# A nanobody against a DUF4377 protein from Flavobacteriaceae

An exposed phenylalanine marked the site, sitting on a strand among tyrosines and acidic side chains. It belonged to the target, a DUF4377 domain-containing protein from Flavobacteriaceae, whose sequence here may cover just one domain. All structures and binding effects below were computed rather than measured, however plausible they seem.

Target sequence: MKLHFILSIFALVFSCNDNSDIPAEEIELRVNSYTVECYGEMEGKCLLVQEGDKIGTEDWEFFYYEDSIEGFDYEPGYMYDLIVRKITVKDPPQDGSSFRYELIRVTSKESV

Starting nanobody: EVQLVESGGGLVQAGGSLRLSCVASGITVSNRLFAWYRQPPGNERDWVATIHKDKIYYADSVKGRFTVSRDNAKNTLYLQMNSLEPEDTATYYCWDINRNIWGQGTLVTVSS

Predicted complex (target, then binder):
Amino acid sequence: MKLHFILSIFALVFSCNDNSDIPAEEIELRVNSYTVECYGEMEGKCLLVQEGDKIGTEDWEFFYYEDSIEGFDYEPGYMYDLIVRKITVKDPPQDGSSFRYELIRVTSKESV
Amino acid sequence: EVQLVESGGGLVQAGGSLRLSCVASGITVSNRLFAWYRQPPGNERDWVATIHKDKIYYADSVKGRFTVSRDNAKNTLYLQMNSLEPEDTATYYCWDINRNIWGQGTLVTVSS
């Protein structure tokens, strides 16, 4: 009885202590088989990415650059489905980017 | 079916100006990812500009001379080219990045 309540309290405390933690969630991303030239901090190639409900639509967003998903070795010519950790950045850059992404696993890599 | 048709190319003297059009059908140009590329004779396609939402990115070689705009009422993208030089001679293409569809191109020749 007491041990189960203590475990629930720890879980509640963990959930309620948002001020000290950077929130993270696991999400699905789709990464397009081709990149686009873009200019963030410098001239480079951006990934074209779909997140969540955008997957399978015509909407693509820029990720700056080919290395913008930590741990992901992008190879042009493949359409990727990924599971990534989406991490909130406490002090985002002036341009308003509030997130960084870490690869958890590649769930699909299809030649296009 | 989605099509992009470029027009407005031609022969122009160095230092002159030219305005290219890219008329879209089967899609709207608003809120979509587009780019302008050019292919000089005997060379690979070079990036000119990318249009991402309300932001426009330019290659360093055209910055300050070329301007991209969007006319949603005419479903048309424009490339205004000023201070043209012989090195700007190329076939110019618009690219619907979302669907990976290219126009047929329009030739610009800049004579000295």

Numbering is sequential along each chain rather than by an antibody scheme, and residues belong to the binder unless marked as the target's. Each step altered the parent sequence, meaning the best design up to that point.

At the start, L33 in CDR1 and T50, H52 and Y57 in CDR2 gathered around that phenylalanine, target F62. CDR3 lay against target Y34, V36 and L48. R32 and R99 formed salt bridges with target E58, as K53 did with target E61.

## Around the target's aromatic side chains

Step 1 made Y58→V in CDR2, and predicted binding was weaker. The tyrosine had only grazed target Y39, yet the variant could not be placed reliably on the target. So light a contact did not explain the loss, though the ring may have supported the nanobody's own structure.

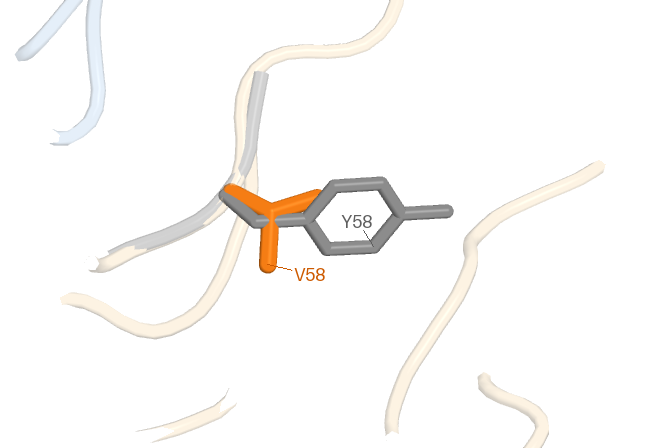
Y58→V is shown with the old side chain gray and the new one orange; target residues, blue in close-ups, are too distant to appear here. Only one of the repeated predictions is pictured each time, with dashes for its possible hydrogen bonds; the text follows the consensus of the predictions, so the two can differ.

Step 2 combined L33→A in CDR1 with W95→S in CDR3, and the modelled interface deteriorated sharply. L33 had rested on target F62 and W95 on target Y34, and no dependable binding mode remained. Shrinking both probably removed useful hydrophobic surface, but their shares of the loss could not be separated.

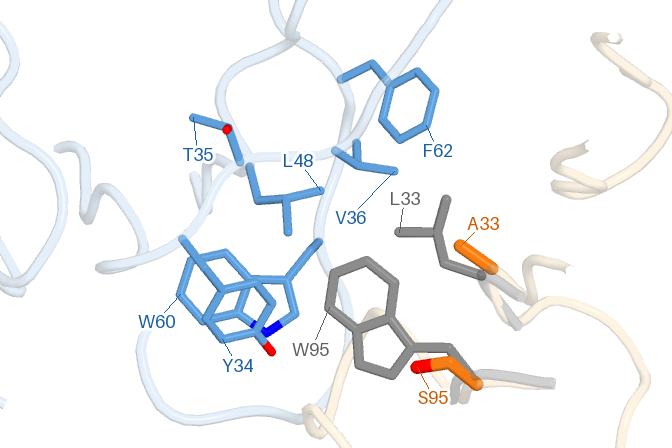
L33→A and W95→S are laid onto the earlier design's pose, near target Y34, V36, W60 and F62.

With Y57→W in CDR2, step 3 underperformed in silico. Tryptophan still lay against target Y39 and F62, but exchanged the hydrogen bond to target Y64 for one to the backbone of target Y39. T50 also lost its bond to the backbone of target E37. New packing of N98 against target E58 and W60 apparently did not compensate, and the starting design remained the parent sequence.

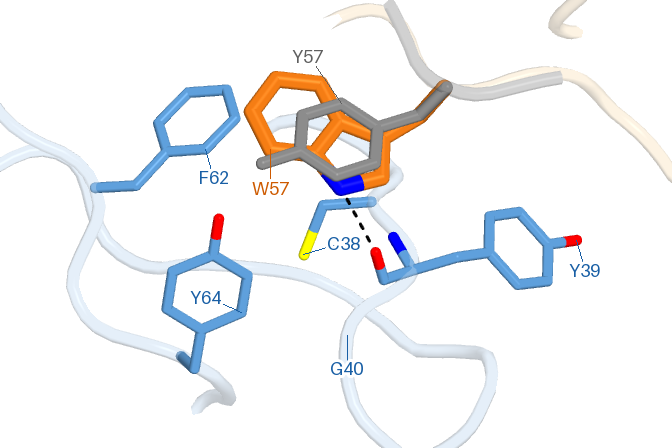
Y57→W is shown with target C38, Y39, G40, F62 and Y64.

Step 4 paired L33→I in CDR1 with I97→V in CDR3, and predicted binding was stronger. I33 reached target W60 as well as F62, while V97 preserved the backbone hydrogen bond to target Y34 and the packing against target V36 and L48. H52 gained packing with target E61, and the N98 backbone bonded to target Y34. The reshaped hydrophobic side chains may have let the loops settle closer. Both substitutions were carried forward.

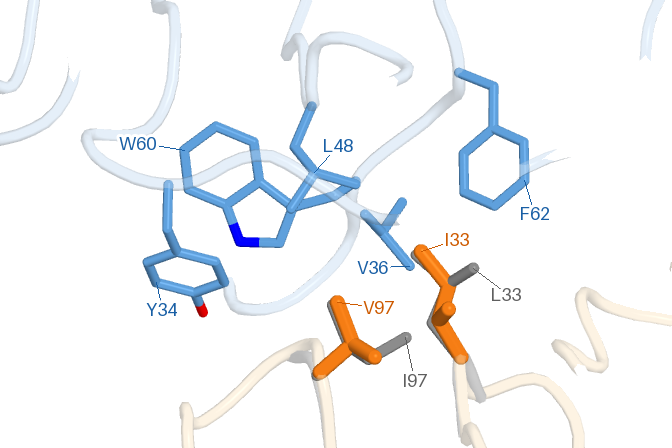
I97→V and L33→I are shown with target Y34, V36, L48, W60 and F62.

## The target's acidic loop and neighbouring strands

Step 5 introduced A59→H in CDR2 and N98→R in CDR3, and predicted binding was greatly reduced. A59 had only brushed target E43, whereas N98 had hydrogen-bonded to target Y34 and the backbone of target E58 while leaning on target W60. The variant found no convincing placement. An acidic neighbourhood was thus no guarantee that added positive charge would fit, although either substitution could have been responsible.

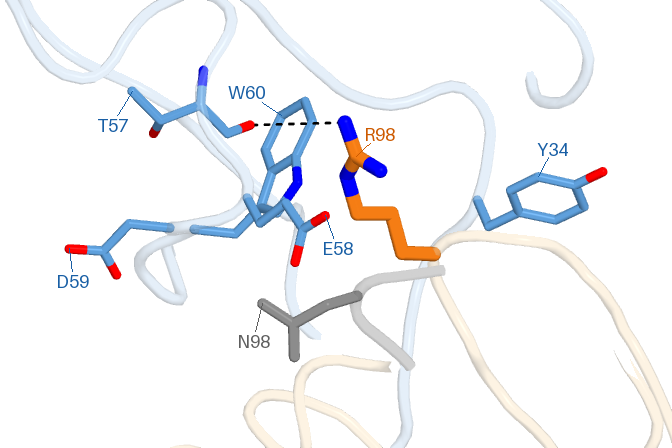
N98→R is shown with target Y34, T57, E58, D59 and W60.

After I33→N in step 6, predicted binding was essentially unchanged. Asparagine stayed against target F62 and replaced packing on target W60 with a hydrogen bond to that residue's backbone. Other contacts shifted both ways: V97 reached target F62, for example, while Y57 left it. The polar bond seemed a roughly even trade, and the parent sequence kept I33.

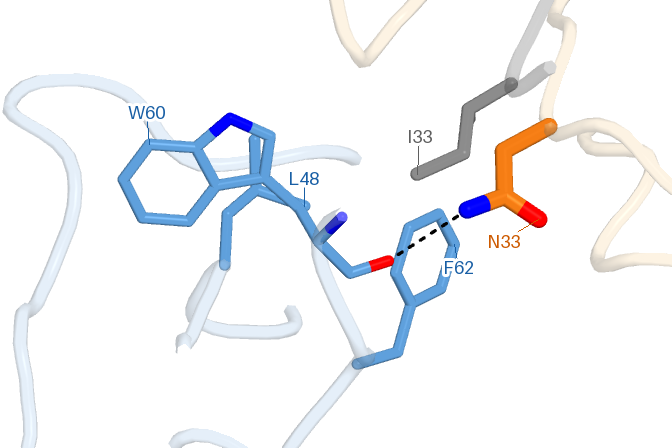
I33→N is shown with target L48, W60 and F62.

Step 7 made H52→L and Y57→D in CDR2, and the modelled interface improved. Leucine gave up contact with target E61 but offered target F62 a wholly nonpolar partner. Aspartate left that ring, kept the hydrogen bond to target Y64, added one to the backbone of target Y39, and fitted against target C38 and Y39. K55 also bonded to target Y64 and T50 met target V36, while I33 lost target W60. Both substitutions entered the parent sequence, and neither could be credited alone.

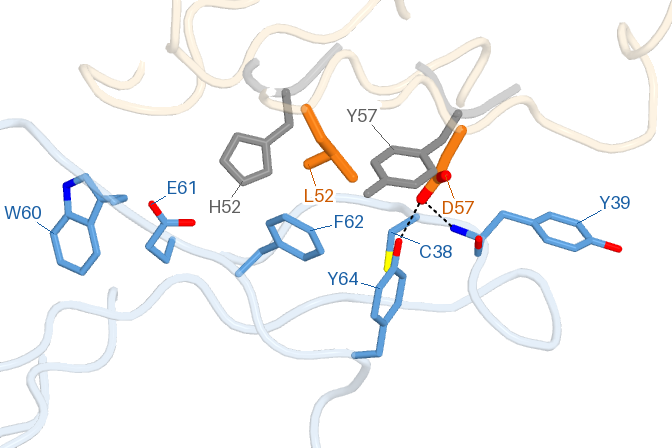
Y57→D and H52→L are shown with target C38, Y39, E61, F62 and Y64.

## CDR3 and the edge of CDR2

Step 8, R99→I with N100→R in CDR3, underperformed badly in silico. R99 had formed a salt bridge with target E58, and N100 had lain against target Y34. Moving the positive charge one position along left the complex without a trustworthy arrangement, so the cause could not be traced to either contact.

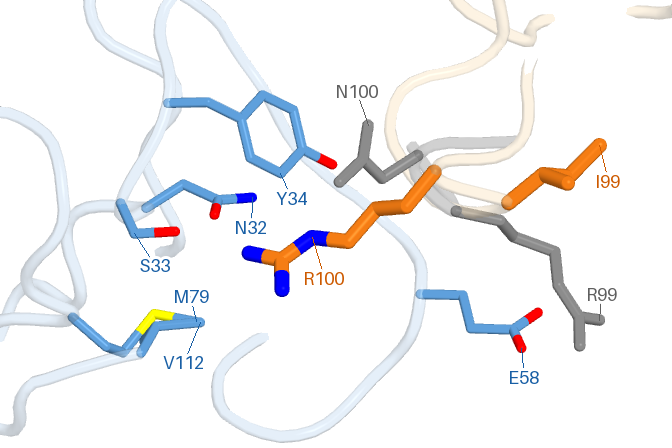
N100→R and R99→I are laid onto the earlier design's pose, near target N32, S33, Y34 and E58.

In step 9, K55→L and Y58→W in CDR2 made predicted binding much weaker. Leucine could not reproduce the lysine's hydrogen bond and scarcely reached target Y64. Tryptophan merely skimmed target G40, much as tyrosine had skimmed target Y39. The contacts of W47 and T50 rearranged, and K53 lost its salt bridge to target E61. The missing polar links were a plausible cause, and the pair was dropped.

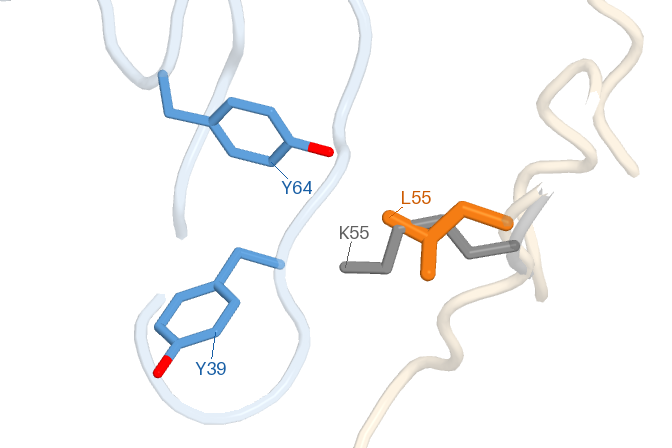
K55→L is shown with target Y39 and Y64.

Step 10 made R99→V alone, and the variant outperformed the parent sequence in silico. Valine still touched target E58 without the salt bridge, and the backbone of neighbouring N98 gained a hydrogen bond to target W60. An exposed salt bridge can be worth little in water, and the short branched side chain may have positioned the loop better. V99 was kept. This hinted that N100→R had been the greater problem in step 8, although isoleucine at 99 was never tested alone.

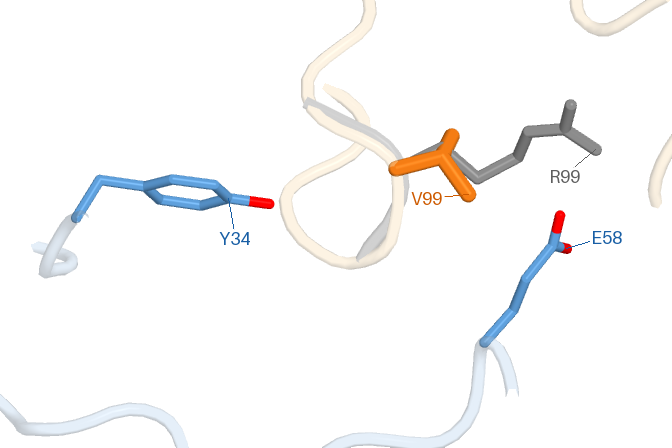
R99→V is shown with target Y34 and E58.

Step 11 restored the original CDR3 residue with V97→I, and predicted binding was far weaker. Both side chains met target V36 and L48, and the backbone bond to target Y34 persisted. Elsewhere W47 lost target Y39 and T50 gained target F62, which hardly explained so large an effect. The extra carbon may have crowded a snug space. V97 stayed, and the result suggested that it had contributed in step 4.

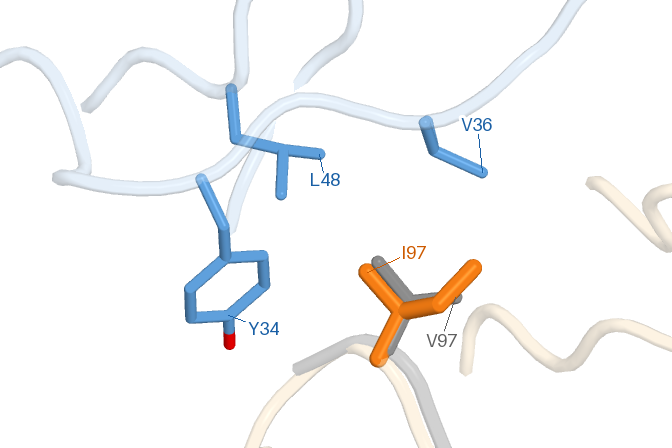
V97→I is shown with target Y34, V36 and L48.

## CDR2 beside target Y39 and Y64

Step 12 brought D57→I and A59→I into CDR2, and the modelled interface deteriorated. I57 still sat against target C38 and Y39, but its side chain could not hydrogen-bond to target Y64 or the backbone of target Y39. I59 made only glancing contact with target G40. In the framework, Y37 lost its hold on target E37, and W47 parted from target C38.

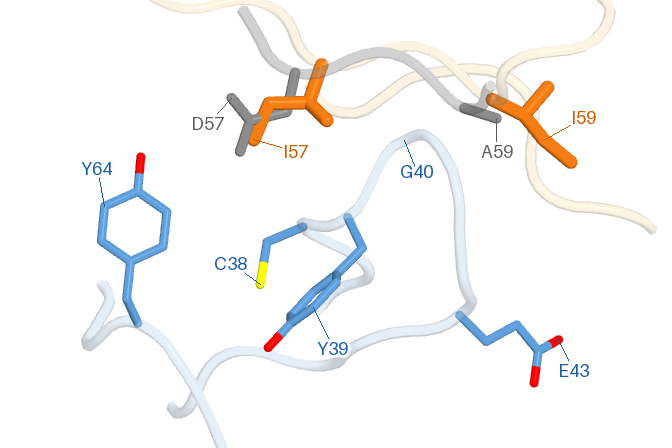
D57→I and A59→I are shown with target C38, Y39, G40, E43 and Y64.

Step 13 tried D57→V and A59→K on the same parent sequence, and predicted binding was reduced. The same hydrogen bonds and framework contacts disappeared, and the lysine found no lasting partner despite the nearby target E43. Neither step isolated position 57. Still, tryptophan, isoleucine and valine there all lost the bond to target Y64 and all appeared in poorer designs, which suggested that this bond mattered.

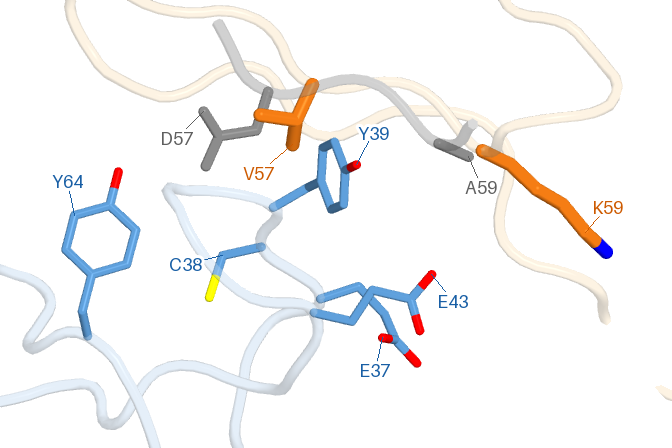
D57→V and A59→K are shown with target E37, C38, Y39, E43 and Y64.

## The surface around target Y34, V36 and F62

With A35→I in CDR1 and T50→Y in CDR2, step 14 underperformed severely in silico. A35 had been just within reach of target V36, while T50 had pressed against it and bonded to the backbone of target E37. No reliable complex emerged, perhaps because the larger side chains left too little room for the target strand.

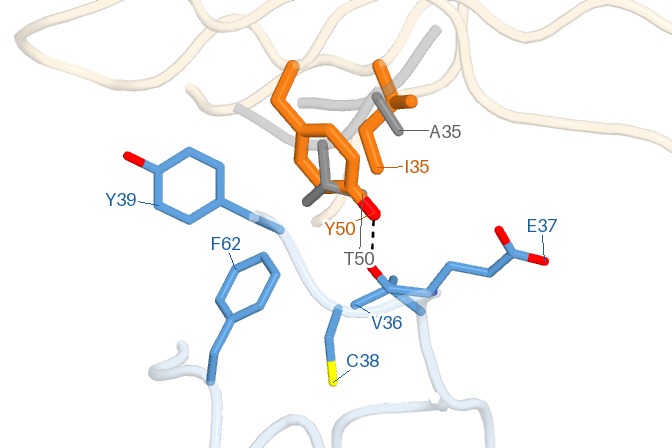
T50→Y and A35→I are shown with target V36, E37, C38, Y39 and F62.

Step 15 changed CDR3 through W95→H and N100→V, and predicted binding was much reduced. Both original residues had contacted target Y34, with W95 also covering target V36. The variant's position on the target was uncertain. As in step 2, a smaller residue at 95 accompanied a large loss, pointing to a role for the broad indole ring without isolating it.

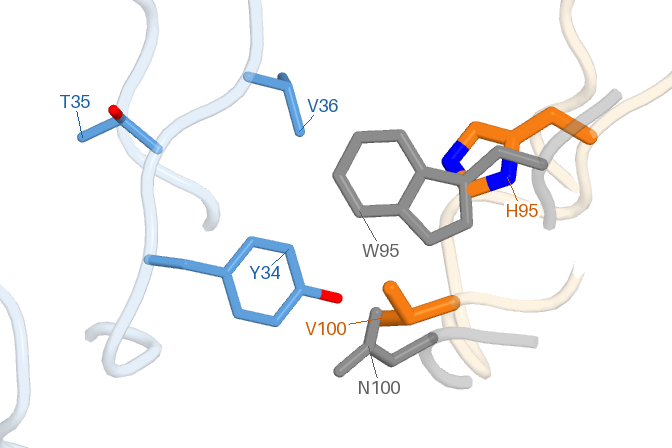
W95→H and N100→V are shown with target Y34, T35 and V36.

Step 16 joined T50→I in CDR2 to V99→F in CDR3, and the modelled interface deteriorated greatly. Isoleucine lacked the hydroxyl with which threonine could bond to the backbone of target E37, and phenylalanine added bulk where valine had met target E58. With no credible placement to inspect, either remained a possible cause.

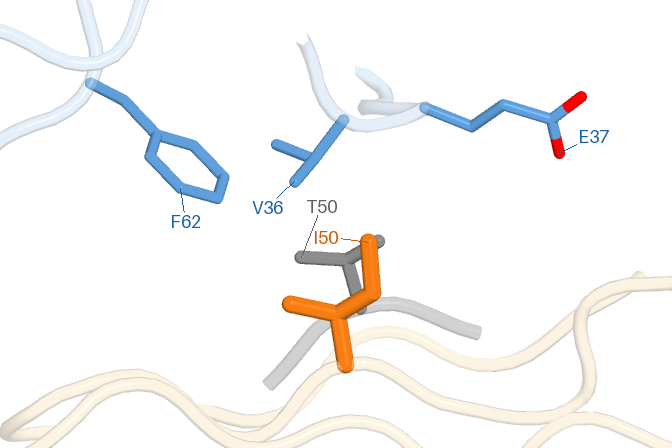
T50→I is shown with target V36, E37 and F62.

In step 17, T50→S was made alone, and predicted binding was improved. Serine retained the hydrogen bond to the backbone of target E37 but no longer touched target V36. L52 now contacted that valine, while W95 moved off it. Keeping the hydroxyl and shedding a methyl group probably eased a tight fit, consistent with steps 14 and 16. S50 joined the parent sequence.

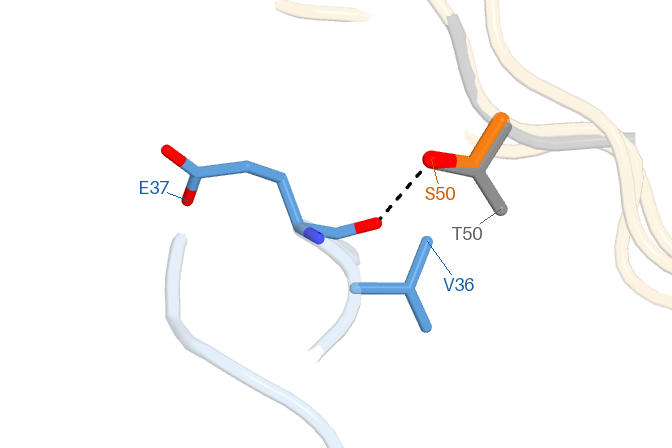
T50→S is shown with target V36 and E37.

Step 18 combined I33→Y in CDR1 with K53→T in CDR2, and predicted binding was far weaker. I33 had rested on target F62, while K53 had formed salt bridges with target D59 and E61 and bonded to the backbone of target W60. The variant had no well-defined pose and was discarded. Threonine lacked the lysine's reach and charge, and tyrosine may have crowded the target ring, but the effects were not separated.

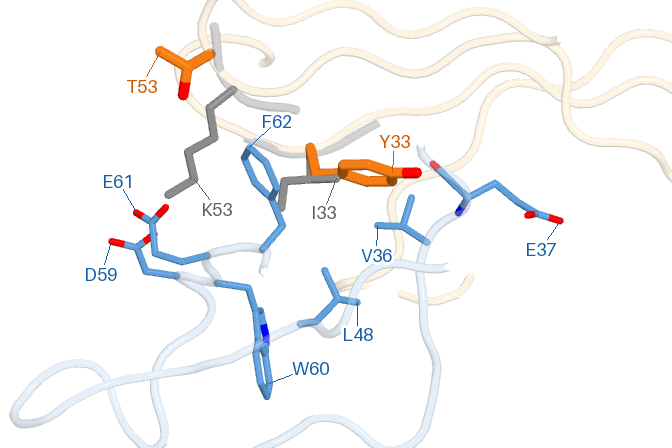
I33→Y and K53→T are laid onto the earlier design's pose, near target D59, W60, E61 and F62.

## The whole interface

The best design came from step 17 and carried L33→I, T50→S, H52→L, Y57→D, I97→V and R99→V. It far outperformed the starting nanobody in silico, and its interface was predicted with confidence.

Final sequence: EVQLVESGGGLVQAGGSLRLSCVASGITVSNRIFAWYRQPPGNERDWVASILKDKIDYADSVKGRFTVSRDNAKNTLYLQMNSLEPEDTATYYCWDVNVNIWGQGTLVTVSS

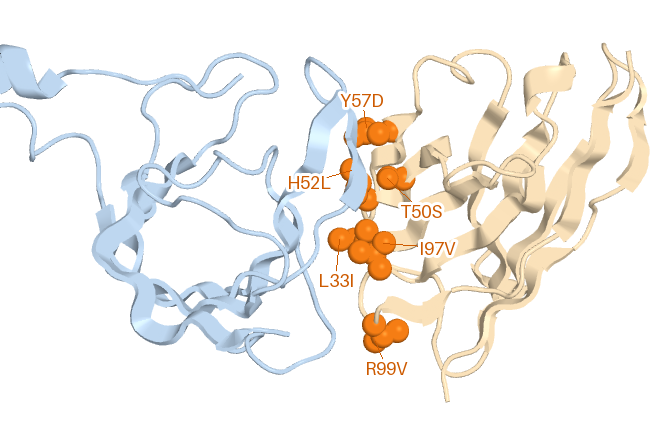
The final complex is shown with the target pale blue, the binder pale orange, and side chains that differ from the start as orange spheres.

The predictions favored moderately sized aliphatic side chains on the target's hydrophobic patch: isoleucine at 33 and leucine at 52 against target F62, and valine rather than isoleucine at 97 against target V36 and L48. Asparagine served about equally well at 33. W95 and N100 covered target Y34, and framework W47 lay along target E37 to Y39.

Around this patch they favored well-placed polar groups: a small hydroxyl at 50 for the backbone of target E37, aspartate at 57 for target Y64 and the backbone of target Y39, lysine at 55 for target Y64, and asparagine at 98 for the acidic loop. Positive charge appeared useful at 53, facing target D59 and E61, whereas valine was preferred to arginine at 99.

The changes to avoid, judged mostly from paired substitutions, were added bulk around 35 and 50, a smaller residue at 95, loss of the polar groups at 53, 55 and 57, and replacement of Y58. Although the site was acidic, no variant with a new lysine or arginine improved predicted binding.